Editing a minibinder against a ParB/Spo0J domain

The target is a bacterial ParB/Spo0J HTH domain-containing protein.

Target sequence: MANFIRLLELPLEIQEAVASGEIPYTQARTLLALDTPRAQLKLFKKIVRDKLTVRDTEEKVGGKKQTVKVGKDPNLAAREDELRTALGTKVEIKKRANGGQIIIEYYSDEELDGLIERLS

Starting binder sequence: SPARRRLAGFDPGRARRSFERYIGDLEEAARRYRSRRIRRVLELARRVLEKIREEAAVWLVILERLARRGDFRKAAKAMEHVYAMLERRAQ

This is the structural model for those sequences.
């Protein structure tokens, strides 16, 4: 028998989504493993936007992949390190199924100007 | 992870009585407005209430909250979905 009472712990938006069938109960249950409503809502919106499966959701919540990786994909981390070294700033790579994003943090207009110079 | 987080004050009996009161409100509204949409929600609400067991009573709270917002089309969809879920688990 499923434990439905815990659904009341989720933000109202998620509770309503389960009731209406927008996401399955099993997928919403996975969100209970996240400790904060903000994290739960963030992943919920990603599930709806990107049409994530139950398996995808379990992986994002905290299920480790069956790899030797701890946290990040080692190939991605290596590329982040290369960019950090090349640019001298904090860099994050977000991989997607068909492409990705490189996020570069700068902390001053002078730093930004230097980054533009390097990338041009 | 919390092995179990108690929801202080959740009472299946209160949830059931509140939902029954809501059904009474729907009966009055259906008679007053003669709306097929309201009557559909009423029929589905009755089916959910009849099928629901104590361990699933939390669904009554969620459905009532959603339905009292006045979007009866959305309410009917949710009640139909919950009913189907309860029916599948009762096999």
């Amino acid at each position: 028998m499923a434990n439905f009472i815990r659904l009341l712990e989720l933000p109202l938006e998620i509770q309503e989504a389960v009731a209406s069938g927008e996401i399955p109960y099993t997928q919403a249950r996975t969100l209970l493993a996240l400790d904060t409503p903000r994290a739960q809502l963030k992943l919920f919106k990603k599930i709806v936007r990107d049409k994530l499966t139950v398996r995808d959701t379990e992986e994002k919540v905290g299920g480790k992949k069956q790899t030797v990786k701890v946290g990040k994909d080692p190939n991605l981390a290596a590329r982040e390190d290369e960019l950090r070294t090349a640019l001298g700033t904090k860099v994050e790579i977000k991989k997607r199924a068909n492409g990705g994003q490189i996020i570069i943090e700068y902390y001053s207009d002078e730093e930004l100007d230097g980054l533009i110079e390097r990338l041009s | 992870s919390p092995a179990r987080r108690r929801l202080a004050g959740f009472d299946p009996g209160r949830a059931r009585r509140s939902f029954e009161r809501y059904i009474g409100d729907l009966e009055e509204a259906a008679r007053r407005y003669r709306s097929r949409r309201i009557r559909r929600v009423l029929e589905l609400a009755r089916r959910v209430l009849e099928k629901i067991r104590e361990e699933a009573a939390v669904w009554l709270v969620i459905l009532e909250r959603l339905a009292r917002r006045g979007d009866f089309r959305k309410a009917a969809k949710a009640m139909e979905h919950v009913y189907a879920m309860l029916e599948r688990r009762a096999q």

All structures and binding effects described here come from computer prediction, and none was measured in a lab.

What happens when the binder's Leu66 goes to Trp and Arg69 to Gln? Both meet the target's Glu16, the leucine by packing and the arginine through a salt bridge. The mutant is predicted to bind worse. The model cannot place it reliably, perhaps because a charge pair is lost or the tryptophan is too bulky.

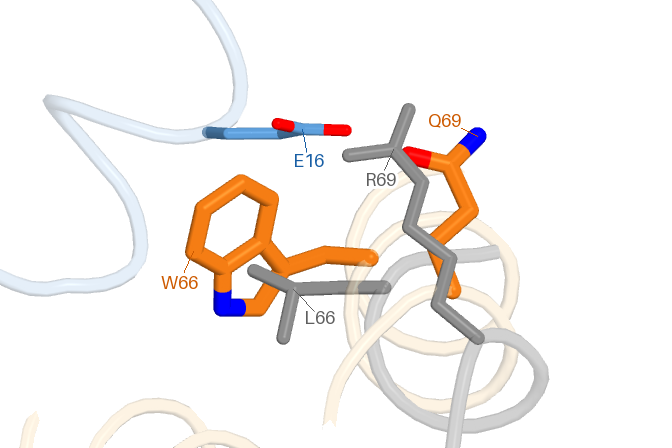
Leu66 to Trp and Arg69 to Gln overlaid on the earlier pose near Glu16, with old side chains gray, new ones orange and target residues blue. Here and below, any dashes link polar atoms that lie close in one sampled model; only those that persist from model to model count as bonds in the text.

How about Glu55 to Ala with Ala78 to Leu? Glu55, in the binder's helix 4, touches the target's Met1, while Ala78 in helix 5 rests against the target's Ala19. Predicted binding is far worse, and no dependable pose emerges. Leucine may overfill a tight spot, though the edits cannot be separated.

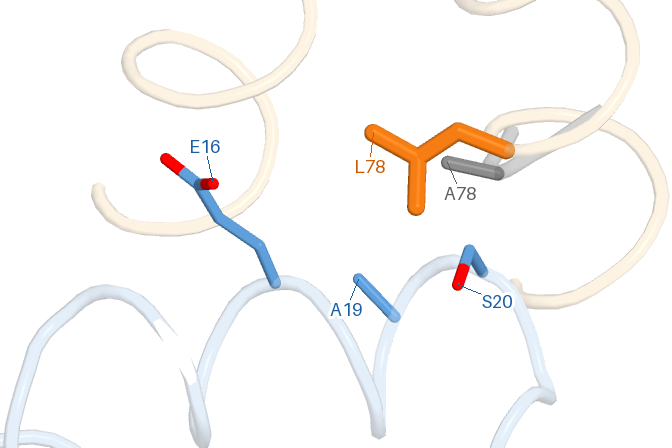
Ala78 to Leu overlaid on the earlier pose, by the target's Glu16, Ala19 and Ser20.

What does His81 to Ile do? This helix 5 histidine lies against the target's Ser20 and Gly21. The mutant is predicted to bind worse. Its placement is uncertain, but a branched, greasy side chain may suit this polar helix end poorly.

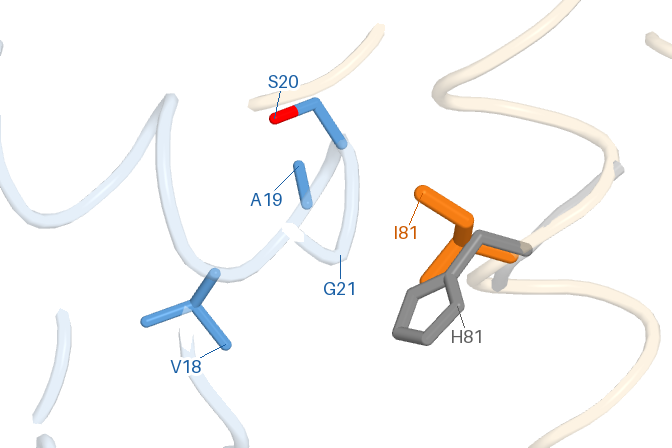
His81 to Ile overlaid on the earlier pose, beside target residues Val18 to Gly21.

And Arg69 to Met with Val82 to Glu? Arg69 pairs with the target's Glu16, and Val82 contacts its Ala19. This combination is predicted to bind far worse and has no trustworthy pose. Removing the salt bridge could be costly, as could putting an acid against a methyl group.

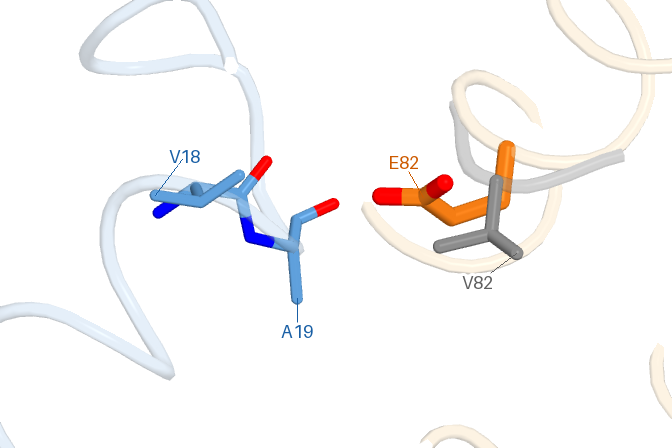
Val82 to Glu overlaid on the earlier pose, near the target's Val18 and Ala19.

What comes of reversing a charge with Glu55 to Lys? The glutamate leans on the target's Met1. Predicted binding is about the same, so the starting design remains the running best. The lysine only grazes the target's Met1 and Phe4, suggesting that charge matters little here.

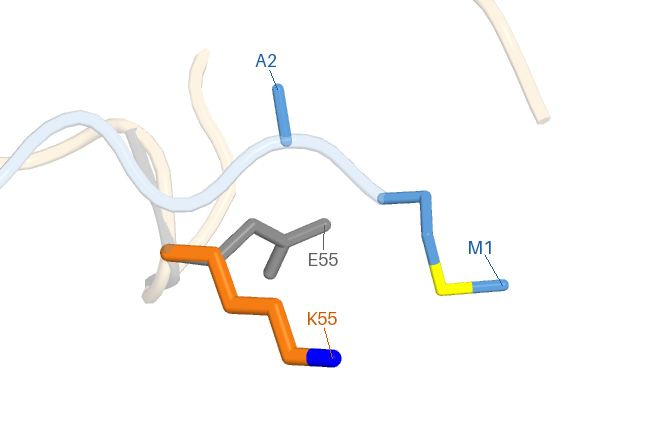
Glu55 to Lys near the target's Met1 and Ala2, with the old binder overlaid on the new pose.

What about Arg53 to Met with Leu63 to Ile? Arg53 sits in a binder loop without lasting target contact, and Leu63 in helix 4 just brushes the target's Ala19. The mutant is predicted to bind far worse. No reliable pose results, and such sparse contacts do not explain the drop.

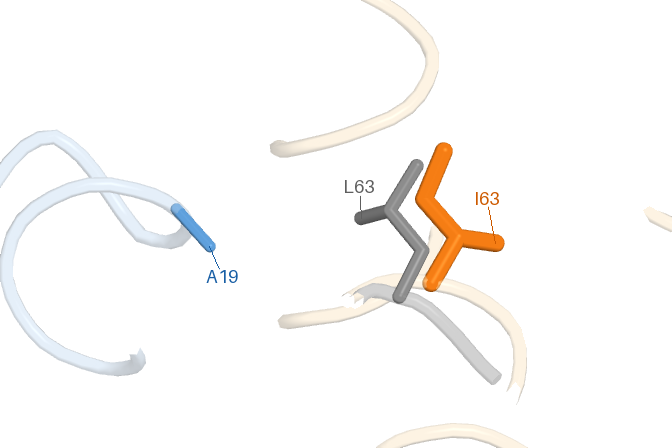
Leu63 to Ile beside the target's Ala19.

How does Ala56 to Val fare? The alanine, in helix 4, sits against the ring of the target's Phe4. The valine version is predicted to bind worse, with its position unresolved. Valine branches right next to the backbone, which helices tend to dislike, so shape may be the trouble.

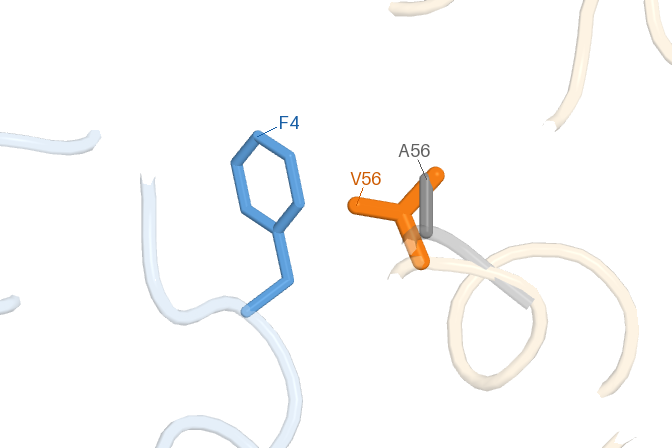
Ala56 to Val overlaid on the earlier pose, next to the target's Phe4.

What if His81 goes to Asn? The histidine's partners are the target's Ser20 and Gly21. This mutant is predicted to bind better and becomes the running best. Asn81 hydrogen-bonds to the backbone of the target's Val18 and Ala19 and nestles against Ala19 and Ser20. Its short amide probably satisfies backbone groups exposed where the target's helix ends, which isoleucine cannot do.

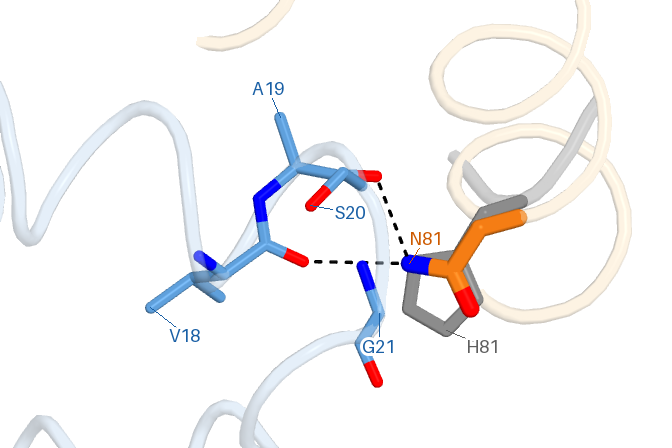
His81 to Asn beside the target's Val18, Ala19, Ser20 and Gly21.

With Asn81 in place, what does Leu66 to Ile do? The leucine lies along the target's Glu16. Predicted binding is essentially unchanged, and the edit is not kept. Isoleucine makes the same contact, so these equally sized side chains seem interchangeable here.

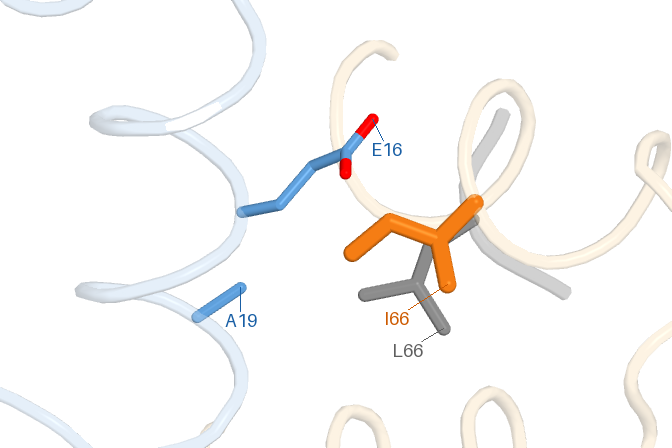
Leu66 to Ile near the target's Glu16 and Ala19.

What about Trp59 to Phe? This helix 4 tryptophan fills a hydrophobic patch formed by the target's Phe4, Leu7, Val18 and Ala19. The mutant is predicted to bind better, and Phe59 joins Asn81 in the running best. Phenylalanine keeps those partners, while the binder's Ile62 gains packing and Arg65 a salt bridge with the target's Glu16, and Met85 picks up the target's Phe4. The smaller ring may let the helices settle closer.

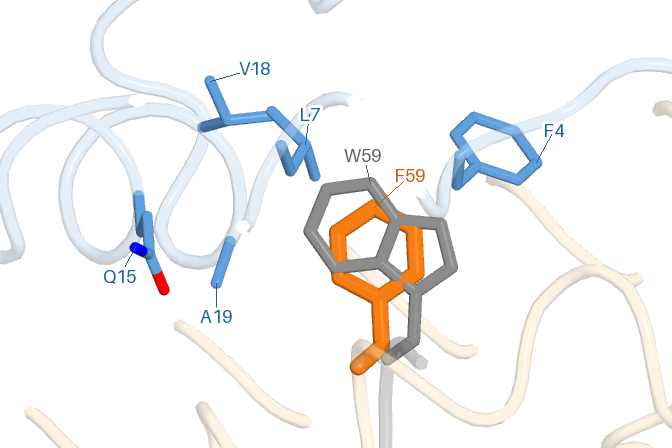
Trp59 to Phe among the target's Phe4, Leu7, Gln15, Val18 and Ala19.

How do Ala3 to Ile and Ala78 to Glu work together? Ala3, in helix 1, touches the target's Glu9, and Ala78 now meets its Ala19 and Ser20. They are predicted to bind far worse. Ile3 keeps Glu9 and the binder's Arg6 joins it, but Glu78 holds only Ser20. Phe59 also loses the target's Ala19, and Ile62 its Glu16. The larger, charged residue at 78 may pry the surfaces apart, although it is not tested alone.

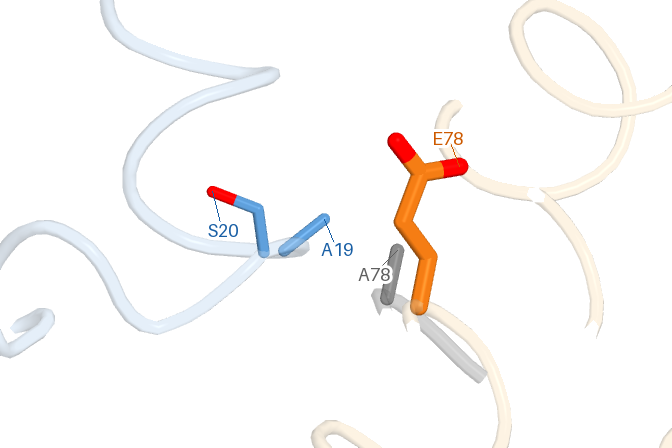
Ala78 to Glu by the target's Ala19 and Ser20.

What follows from Ile62 to His with Arg65 to Lys? Ile62 covers the target's Gln15 and Glu16, while Arg65 touches its Leu12, hydrogen-bonds to Gln15 and pairs with Glu16. Predicted binding is far worse, with no credible pose. Lysine keeps the charge but has fewer ways to hydrogen-bond, and histidine may pack less snugly than isoleucine.

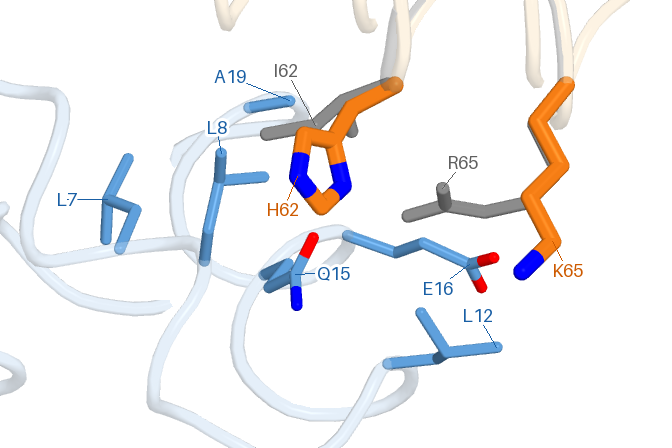
Ile62 to His and Arg65 to Lys overlaid on the earlier pose, around the target's Leu12, Gln15 and Glu16.

And Ile62 to Asn with Arg65 to Met? These replace the same binder residues facing the target's Leu12, Gln15 and Glu16. This mutant is also predicted to bind far worse and cannot be placed with confidence. Both pairs give up a hydrophobic side chain at 62 and arginine at 65, and either loss could be responsible.

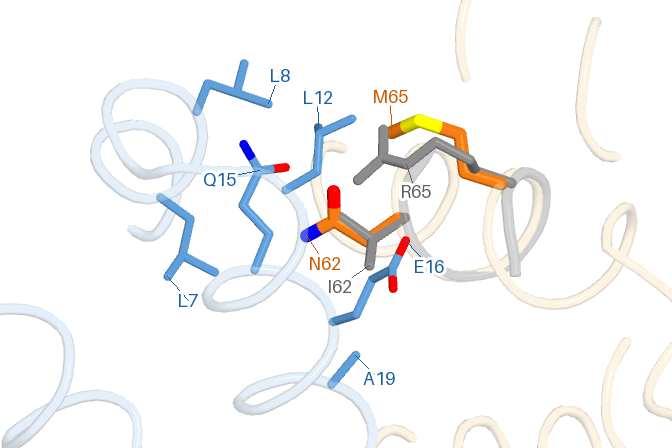
Ile62 to Asn and Arg65 to Met overlaid on the earlier pose, near the target's Leu12, Gln15 and Glu16.

What happens when Ile52 to Met accompanies Leu66 to Ile? Ile52 is a loop residue with no regular target contact, and Leu66 touches the target's Glu16. The pair is predicted to bind better, so both edits enter the running best. Met52 makes no consistent contact either, and Ile66 stays on Glu16. The binder's Lys74 takes over Arg65's salt bridge to Glu16, and the binder's Leu7 leaves the target's Ile5. Ile66 alone was neutral before Phe59 arrived, so the gain may come from Met52 or from the combination.

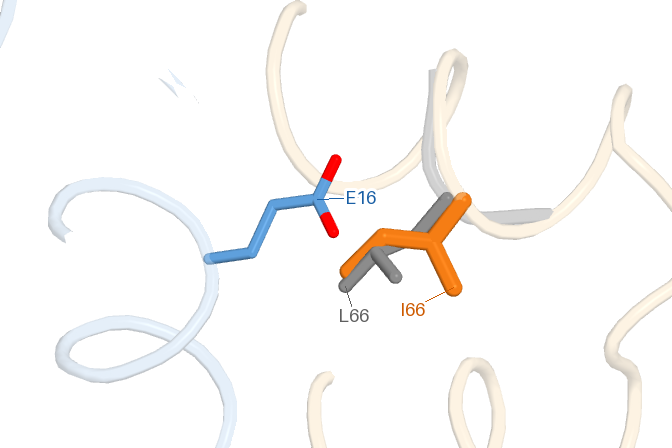
Leu66 to Ile against the target's Glu16.

What about Ile66 to Ala with Lys74 to Arg? Both engage the target's Glu16, one by packing and the other by charge. The mutant is predicted to bind far worse. Ala66 still touches Glu16, but Arg74 makes no stable target contact. The lost salt bridge and the smaller packing surface are both plausible causes.

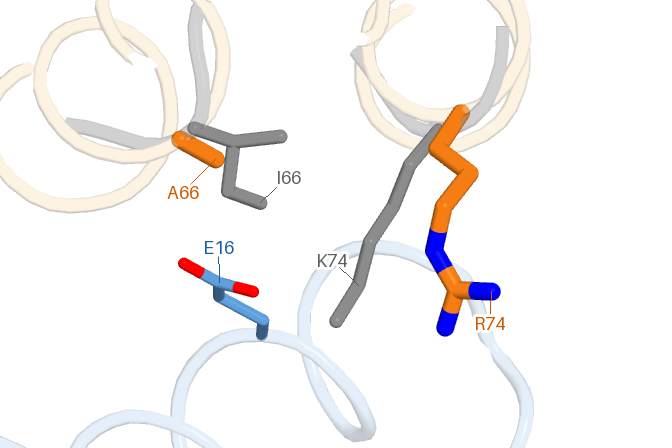
Ile66 to Ala and Lys74 to Arg near the target's Glu16, with the old binder overlaid on the new pose.

How does Val58 to Phe with Phe59 to Ile turn out? Val58 meets the target's Phe4 and Leu8, and Phe59 its Phe4, Leu7, Val18 and Ala19. Predicted binding is far worse, and the pose is unresolved. Moving the ring one position along may crowd one site while underfilling the other.

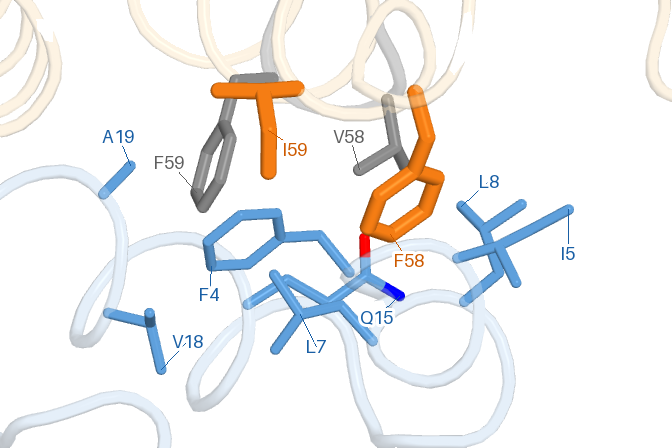
Val58 to Phe and Phe59 to Ile overlaid on the earlier pose, among target residues including Phe4, Leu7, Leu8 and Val18.

What do Leu7 to His and Ala56 to Leu bring? The binder's Leu7 no longer touches the target consistently, while Ala56 contacts the target's Phe4. This mutant is predicted to bind better and becomes the running best. His7 has no steady partner, and Leu56 rests on Phe4. The binder's Val82 loses the target's Ala19, and Arg89 its Phe4. Leucine suits a helix better than valine and may cover the ring more fully than alanine, but neither edit can claim the gain alone.

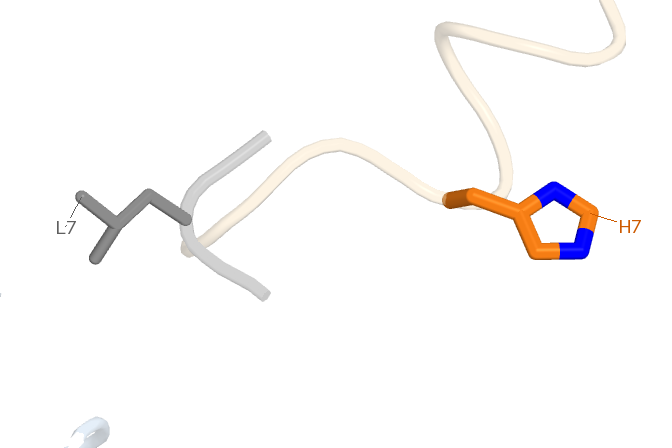
Leu7 to His, with the old binder overlaid on the new pose and no target residue close enough to be drawn.

That mutant is the best overall, carrying His7, Met52, Leu56, Phe59, Ile66 and Asn81. It is predicted to bind far better than the starting design, with a confidently modelled interface.

Final binder sequence: SPARRRHAGFDPGRARRSFERYIGDLEEAARRYRSRRIRRVLELARRVLEKMREELAVFLVILERIARRGDFRKAAKAMENVYAMLERRAQ

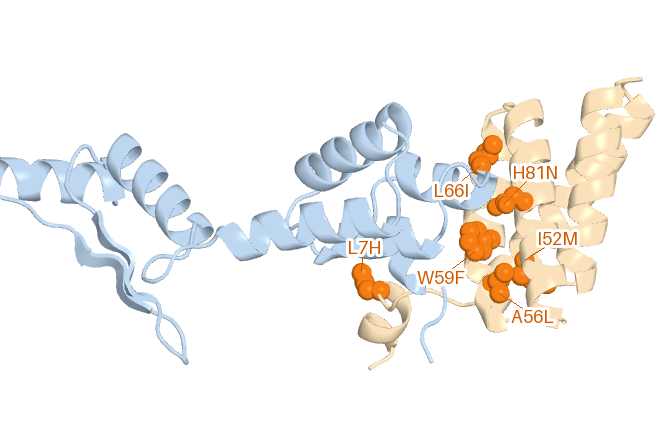
The final complex, with the target pale blue, the binder pale orange and side chains that differ from the start as orange spheres.

The predictions favor a binder that covers the target's hydrophobic patch around Phe4, Ile5, Leu7, Leu8, Val18 and Ala19 with well-fitted nonpolar side chains. Phe59 is central and is preferred to tryptophan, supported by Phe10, Leu56, Val58 and Met85. Along the target's Leu12, Gln15 and Glu16, they favor Ile62 and a leucine or isoleucine at 66 for packing, Arg65 for hydrogen bonding to Gln15, and Arg69 and Lys74 for pairing with Glu16. Where the target's helix ends, they favor a small Ala78 and the backbone-binding amide of Asn81.

They disfavor valine at binder position 56 and isoleucine at 81. On the weaker evidence of paired edits, they also argue against bulk at 58 or 78, acids facing the target's Ala19, polar residues at 62, losing the ring at 59, and replacing the basic residues around the target's Glu16, even with another positive side chain.